# Substitutions in a minibinder against a regulator of ribonuclease activity B domain-containing protein

A histidine supplied the only aromatic ring in the binding site, on a largely helical surface rich in serine, alanine and arginine. The target was a regulator of ribonuclease activity B domain-containing protein from Actinomycetes, possibly a single domain of it.

Target sequence: MRSRDNSTGWLRRLFGSRQPAPLDQDRPDLVVVASSFDDVEACSTALDRAAAEDPRWDADAEAVLRHHLRLPASSVADAVSIAAQDGYRPQDADGPASPAEDGATVGLVLQRVQILDALHCSQERSRMAGLAQRLGGSVDGWDATQPARESDPPGD

Starting minibinder, 64 residues: NDEDIDEKLERFYRLAYKYLKDRSRRNLRRFKRYYRYLVRVLRRRGFRYFLIIVIDTFYEVIGQ

Folding the sequences together gives this model.
Amino acid sequence: MRSRDNSTGWLRRLFGSRQPAPLDQDRPDLVVVASSFDDVEACSTALDRAAAEDPRWDADAEAVLRHHLRLPASSVADAVSIAAQDGYRPQDADGPASPAEDGATVGLVLQRVQILDALHCSQERSRMAGLAQRLGGSVDGWDATQPARESDPPGD
Amino acid sequence: NDEDIDEKLERFYRLAYKYLKDRSRRNLRRFKRYYRYLVRVLRRRGFRYFLIIVIDTFYEVIGQ
Repeated sequence: MRSRDNSTGWLRRLFGSRQPAPLDQDRPDLVVVASSFDDVEACSTALDRAAAEDPRWDADAEAVLRHHLRLPASSVADAVSIAAQDGYRPQDADGPASPAEDGATVGLVLQRVQILDALHCSQERSRMAGLAQRLGGSVDGWDATQPARESDPPGD
Repeated sequence: NDEDIDEKLERFYRLAYKYLKDRSRRNLRRFKRYYRYLVRVLRRRGFRYFLIIVIDTFYEVIGQ
């Protein structure tokens, strides 16, 4: 006789069902909640602003962190391959439409899911700056997206 | 040359995290010492992007 469903059930609920699926980076309801395209702006300053403005950044939830790079077209494949080692994927699987004509510089957005805080954002900003430097490019900035939250009814 | 900077940045963040987990005087001293070294290296190499990031991060960590 076993009367043990309670113990096992809550444990499974904690680990099996409490492990929510990672944020889907392709959700159509993702909105920009944080951004900084100013080289001298600290990540903490941008995140403080994001927590105070609509749509508001939720510091306790995952966000899609996005880095906006500019690279020689010939370097894009290497950038994607290297960044994948740290869990990044390109926003556009097709890559830049402009071929390597004249060694053109193209935009590349690399993104991954994480919970953000100022130090982790700074670390990823630094990682992307290093990637861009090695490949002859630069970083324009970063932003982060989260699902749009359901509006609260007024006065409810 | 460039791979050397990646290793230095990794160490900078490792020391930052160690200080945040244990705010002892020893950990602060190690973090500050490495910060000063890294800033000197980045200024000498003309690595403006990294320099801005490192300075901002240091003051976020110690001056919170």

All structures and binding effects were predicted by a model, so experiments might show something different.

In the starting design, binder helices 1 and 3 lay against the target helix that includes L119 through R134, and helix 3 also reached target D39 through S44. Each mutant was made from the working design, the best up to that point, and compared with it. Residues below belong to the binder unless marked as the target's.

## F47I

F47I, in the loop before helix 3, made the modelled interaction far weaker. F47 had rested against target Q133, whereas the mutant could not be placed reliably on the target. A flat ring may have covered the glutamine better than branched isoleucine could.

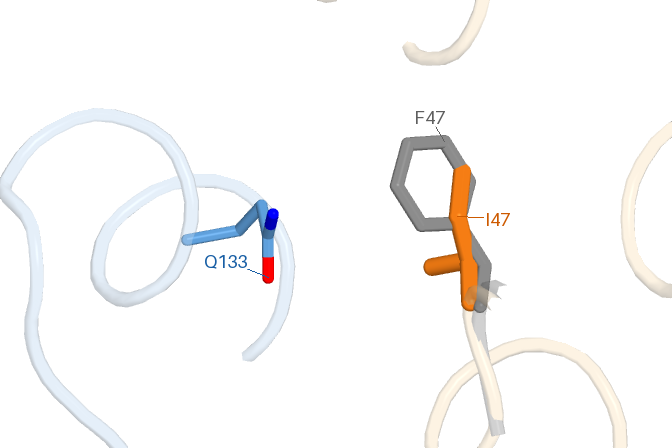
F47I laid onto the earlier pose near target Q133, with the old side chain gray, the new one orange and the target's residues blue. Only one of the repeated predictions is pictured each time, with dashes for its possible hydrogen bonds; the text goes by what most predictions agree on, which may be fewer bonds.

## D56N

With D56N in helix 3, the modelled interaction grew stronger. Both side chains contacted target A42, while F50 lost its packing with target Q133 and I52 with target D39. These contacts did not explain the gain, though removing a negative charge near the acidic target residues D39 and E41 may have helped. N56 entered the working design.

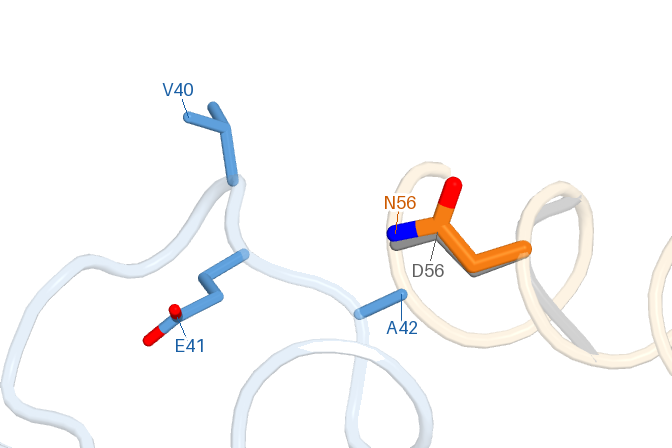
D56N beside target V40, E41 and A42, with the old binder laid onto the new pose.

## Y13N

The modelled interaction weakened sharply with Y13N in helix 1. The tyrosine had spanned target L119, S122, Q123 and S126, hydrogen bonding to both the side chain and backbone of target S122. The mutant had no dependable pose, and asparagine was probably too small to cover that patch.

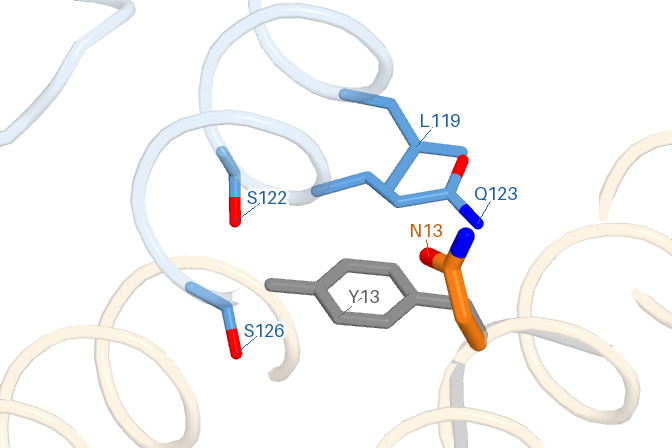
Y13N laid onto the earlier pose among target L119, S122, Q123 and S126.

## E10L

E10L, in helix 1, left the modelled interaction about the same. E10 had formed a salt bridge with target R127 at the start but had no steady partner in the working design, so there was probably little to lose. Leucine only grazed target Q123, and E10 stayed.

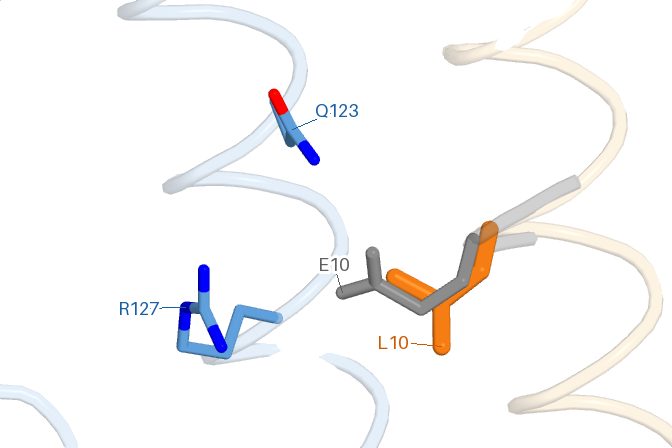
E10L near target Q123 and R127.

## F50Y

Adding a hydroxyl in helix 3 with F50Y gave a much weaker modelled interaction. Both rings lay against target A129 and G130, so the contacts offered no explanation. The hydroxyl may have lacked room or a polar partner beside these small residues.

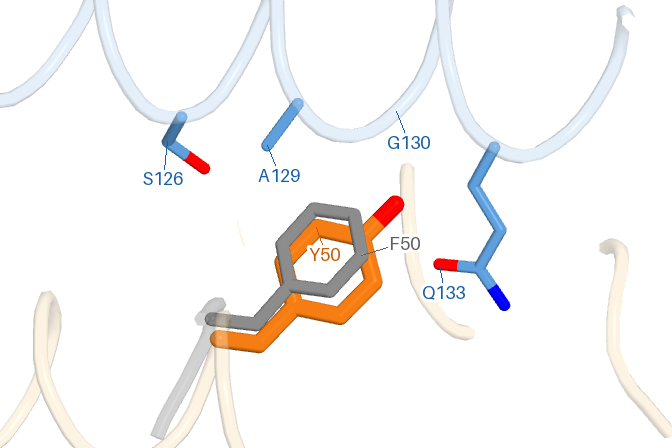
F50Y with target S126, A129, G130 and Q133.

## Y13W

The modelled interaction held roughly steady under Y13W. Tryptophan covered the same target residues as tyrosine without its hydrogen bonds to target S122. T57 also lost contact with that serine, while F50 regained target Q133. The broader ring may have offset the missing bonds. Y13 was retained.

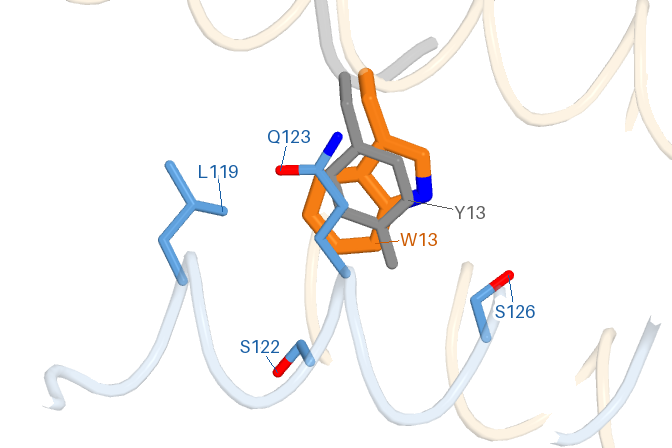
Y13W against target L119, S122, Q123 and S126.

## E60K

E60K reversed a charge in helix 3 and greatly weakened the modelled interaction. The glutamate had packed against target S44 and hydrogen bonded to it, and no trustworthy pose emerged for the mutant. Lysine cannot accept a hydrogen bond through its charged side chain, which may have cost this end of the helix its anchor.

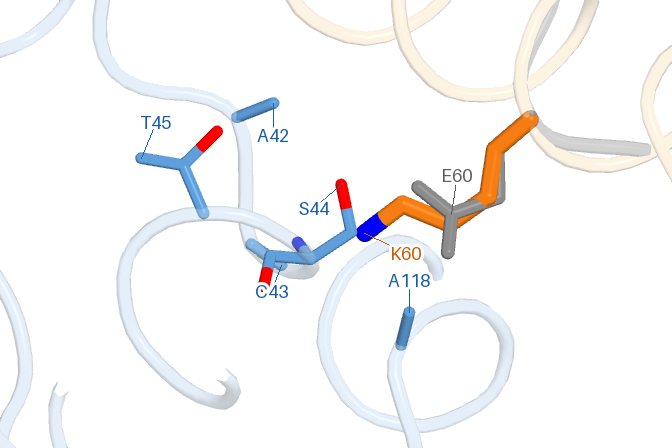
E60K laid onto the earlier pose near target A42, C43, S44, T45 and A118.

## I53Q

A far weaker modelled interaction followed I53Q in helix 3. Isoleucine had sat against target R125 and S126, while the mutant's placement was uncertain. A polar amide was probably a poor replacement for nonpolar packing so central to the interface.

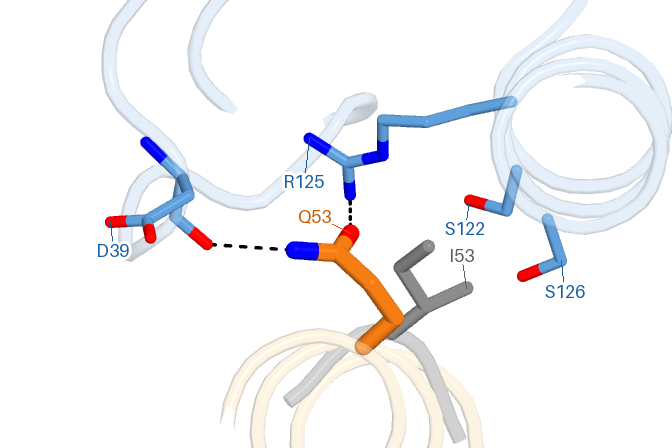
I53Q with target D39, S122, R125 and S126.

## F50L

F50L strengthened the modelled interaction. Where phenylalanine had met target A129 and G130, leucine met target S126 and A129. L9 gained contact with target S126 and Y49 with target V139, although Y13 lost its bond to the side chain of target S122. Given the tyrosine result, less bulk here plausibly let the helices settle together. L50 was carried forward.

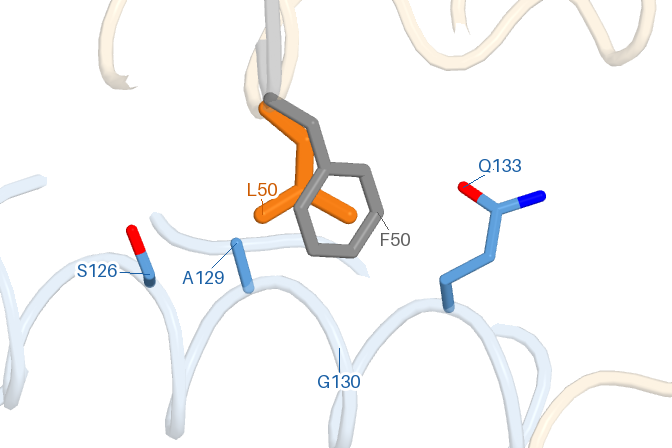
F50L beside target S126, A129, G130 and Q133.

## V61W

With V61W, late in helix 3, the modelled interaction became much weaker. Valine had touched target L119, and tryptophan reached target A118 as well. The G46 backbone gained a hydrogen bond to target Q133, but Y49 lost one to target R125 and N56 left target A42. The large ring may have shifted helix 3 at the expense of contacts farther along it.

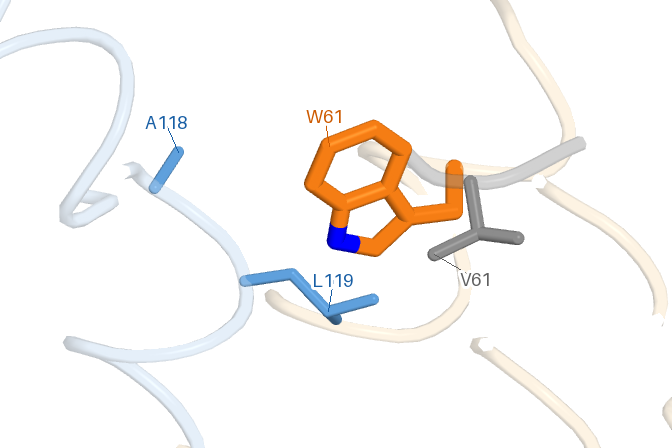
V61W next to target A118 and L119.

## D6Q

D6Q, in helix 1, made no appreciable difference to the modelled interaction. A salt bridge with target R134 gave way to faint contacts with target R127, G130 and L131, suggesting that this charge pair added little. The working design kept D6.

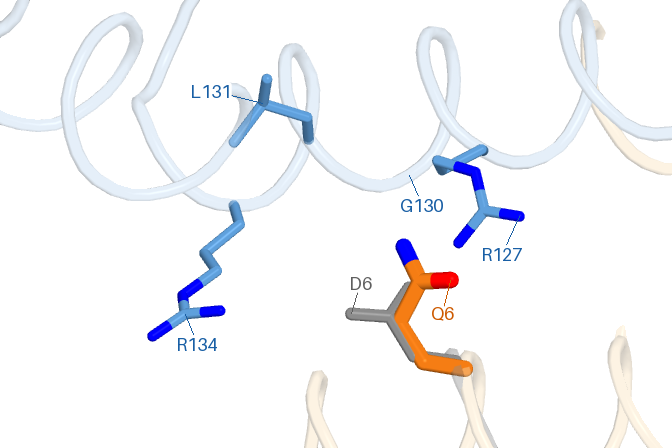
D6Q near target R127, G130, L131 and R134.

## L20F

The modelled interaction was essentially unchanged by L20F in helix 1. Leucine had just brushed target L119, and phenylalanine packed against it more fully. Extra contact at this edge apparently counted for little, and L20 remained.

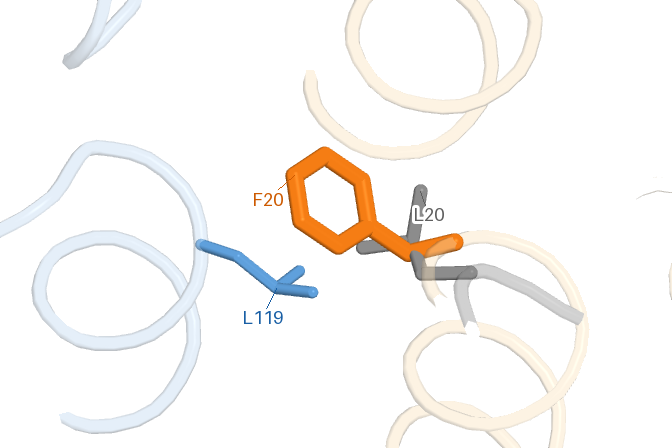
L20F beside target L119.

## Y49Q

Y49Q, early in helix 3, produced a stronger modelled interaction. Tyrosine had contacted target D39, A129 and V139 and hydrogen bonded to target R125. Glutamine instead bonded to target D39 and the backbone of target V139, packing against target Q133, S138 and V139. The backbones of Q49 and L50 both bonded to target Q133, and F47 reached target R134, while N56 lost target A42. The slimmer amide, able to donate and accept hydrogen bonds, seemed to suit this polar spot between the target's helix and strand. Q49 joined the working design.

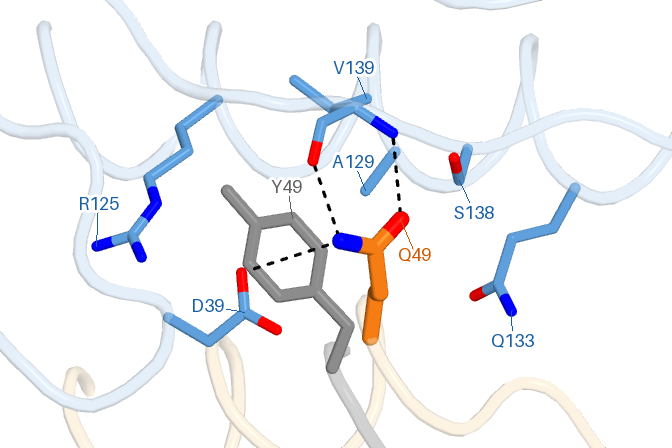
Y49Q among target D39, R125, A129, Q133, S138 and V139.

## Y13F

Removing a hydroxyl with Y13F weakened the modelled interaction. The ring kept its packing partners but lost the hydrogen bonds to target S126 and the backbone of target S122. F47 and Q49 also gave up some contacts. A ring of this size apparently benefited from a polar anchor.

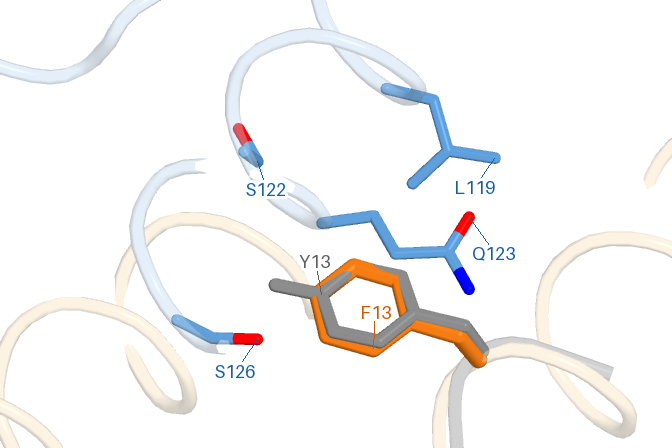
Y13F against target L119, S122, Q123 and S126.

## L9V

After L9V in helix 1, the modelled interaction was about as strong as before. The shorter valine scarcely reached target S126, against which leucine had packed, and L50 lost target A129. Neither contact seemed decisive, and L9 was kept.

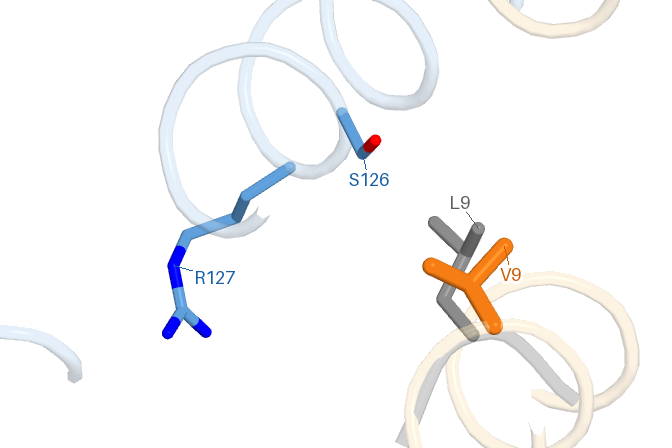
L9V near target S126 and R127.

## Y13H

Y13H led to a weaker modelled interaction. Histidine retained target S122 and Q123 and bonded to the latter's backbone, but lost tyrosine's hydrogen bonds and its packing with target L119 and S126. One turn along, Y17 lost its bonds to target H120 and Q123. The smaller ring probably filled the patch too poorly to keep its neighbour in position.

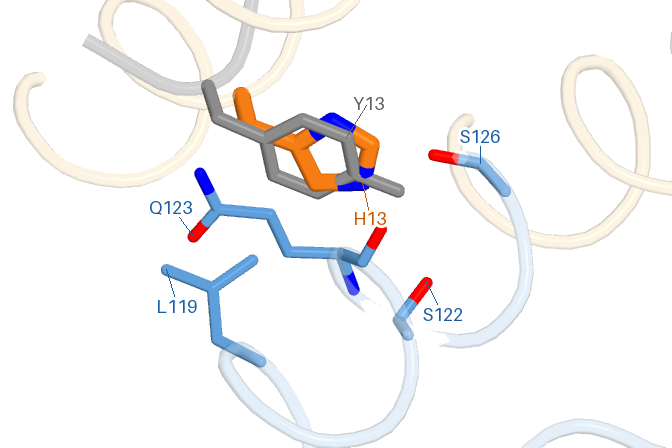
Y13H with target L119, S122, Q123 and S126.

## L50T

L50T left the modelled interaction roughly level. Threonine kept the backbone bond to target Q133 and traded leucine's packing for hydrogen bonds to target Q133 and the backbone of target G130. Meanwhile T57 left target S122, and E60 lost part of its contact with target S44. Gains and losses may have cancelled, and L50 stayed.

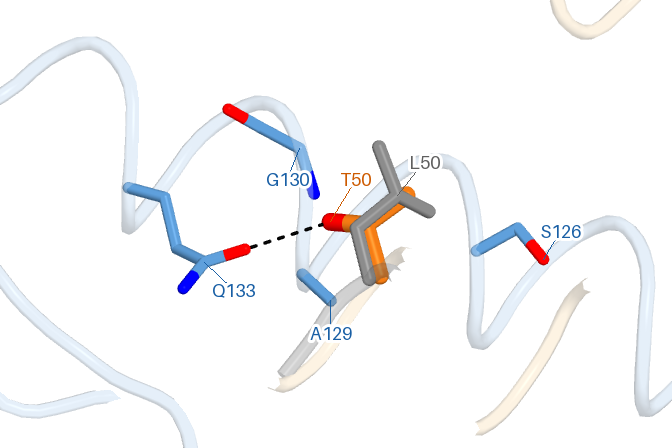
L50T beside target S126, A129, G130 and Q133.

## The design with D56N, F50L and Y49Q

The best design combined D56N, F50L and Y49Q. Its modelled interaction was far stronger than that of the starting design, and its interface was predicted with confidence.

Final sequence: NDEDIDEKLERFYRLAYKYLKDRSRRNLRRFKRYYRYLVRVLRRRGFRQLLIIVINTFYEVIGQ

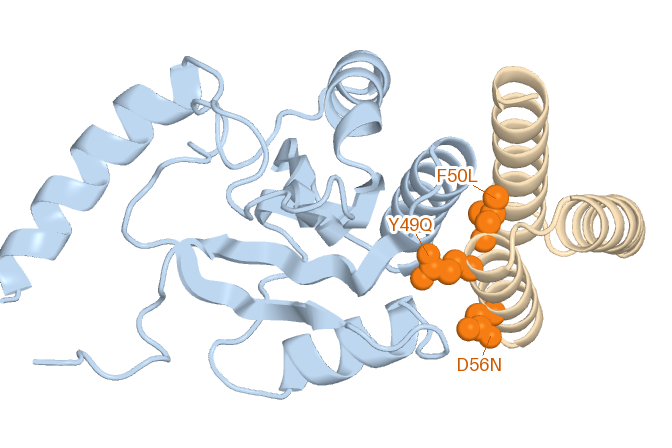
The final complex, with the target pale blue, the binder pale orange and the side chains from Y49Q, F50L and D56N as orange spheres.

On helix 1, the predictions favored a large aromatic residue at position 13, covering target L119, S122, Q123 and S126. Tyrosine served well, tryptophan matched it in an earlier working design, and smaller residues fell short. Y17 bonded to target H120 and Q123 but was never varied. Positions 6, 9, 10 and 20 each tolerated the one substitution tried.

In and near helix 3, the predictions favored phenylalanine at 47, a hydrogen-bonding glutamine at 49, and a modest, nonaromatic residue such as leucine or threonine at 50. They also preferred nonpolar isoleucine at 53, neutral asparagine at 56 beside the target's acidic loop, and glutamate at 60 facing target S44. The choices to avoid, by the same predictions, were a smaller side chain at 13, isoleucine at 47, tyrosine at 50, glutamine at 53, lysine at 60 and bulky tryptophan at 61.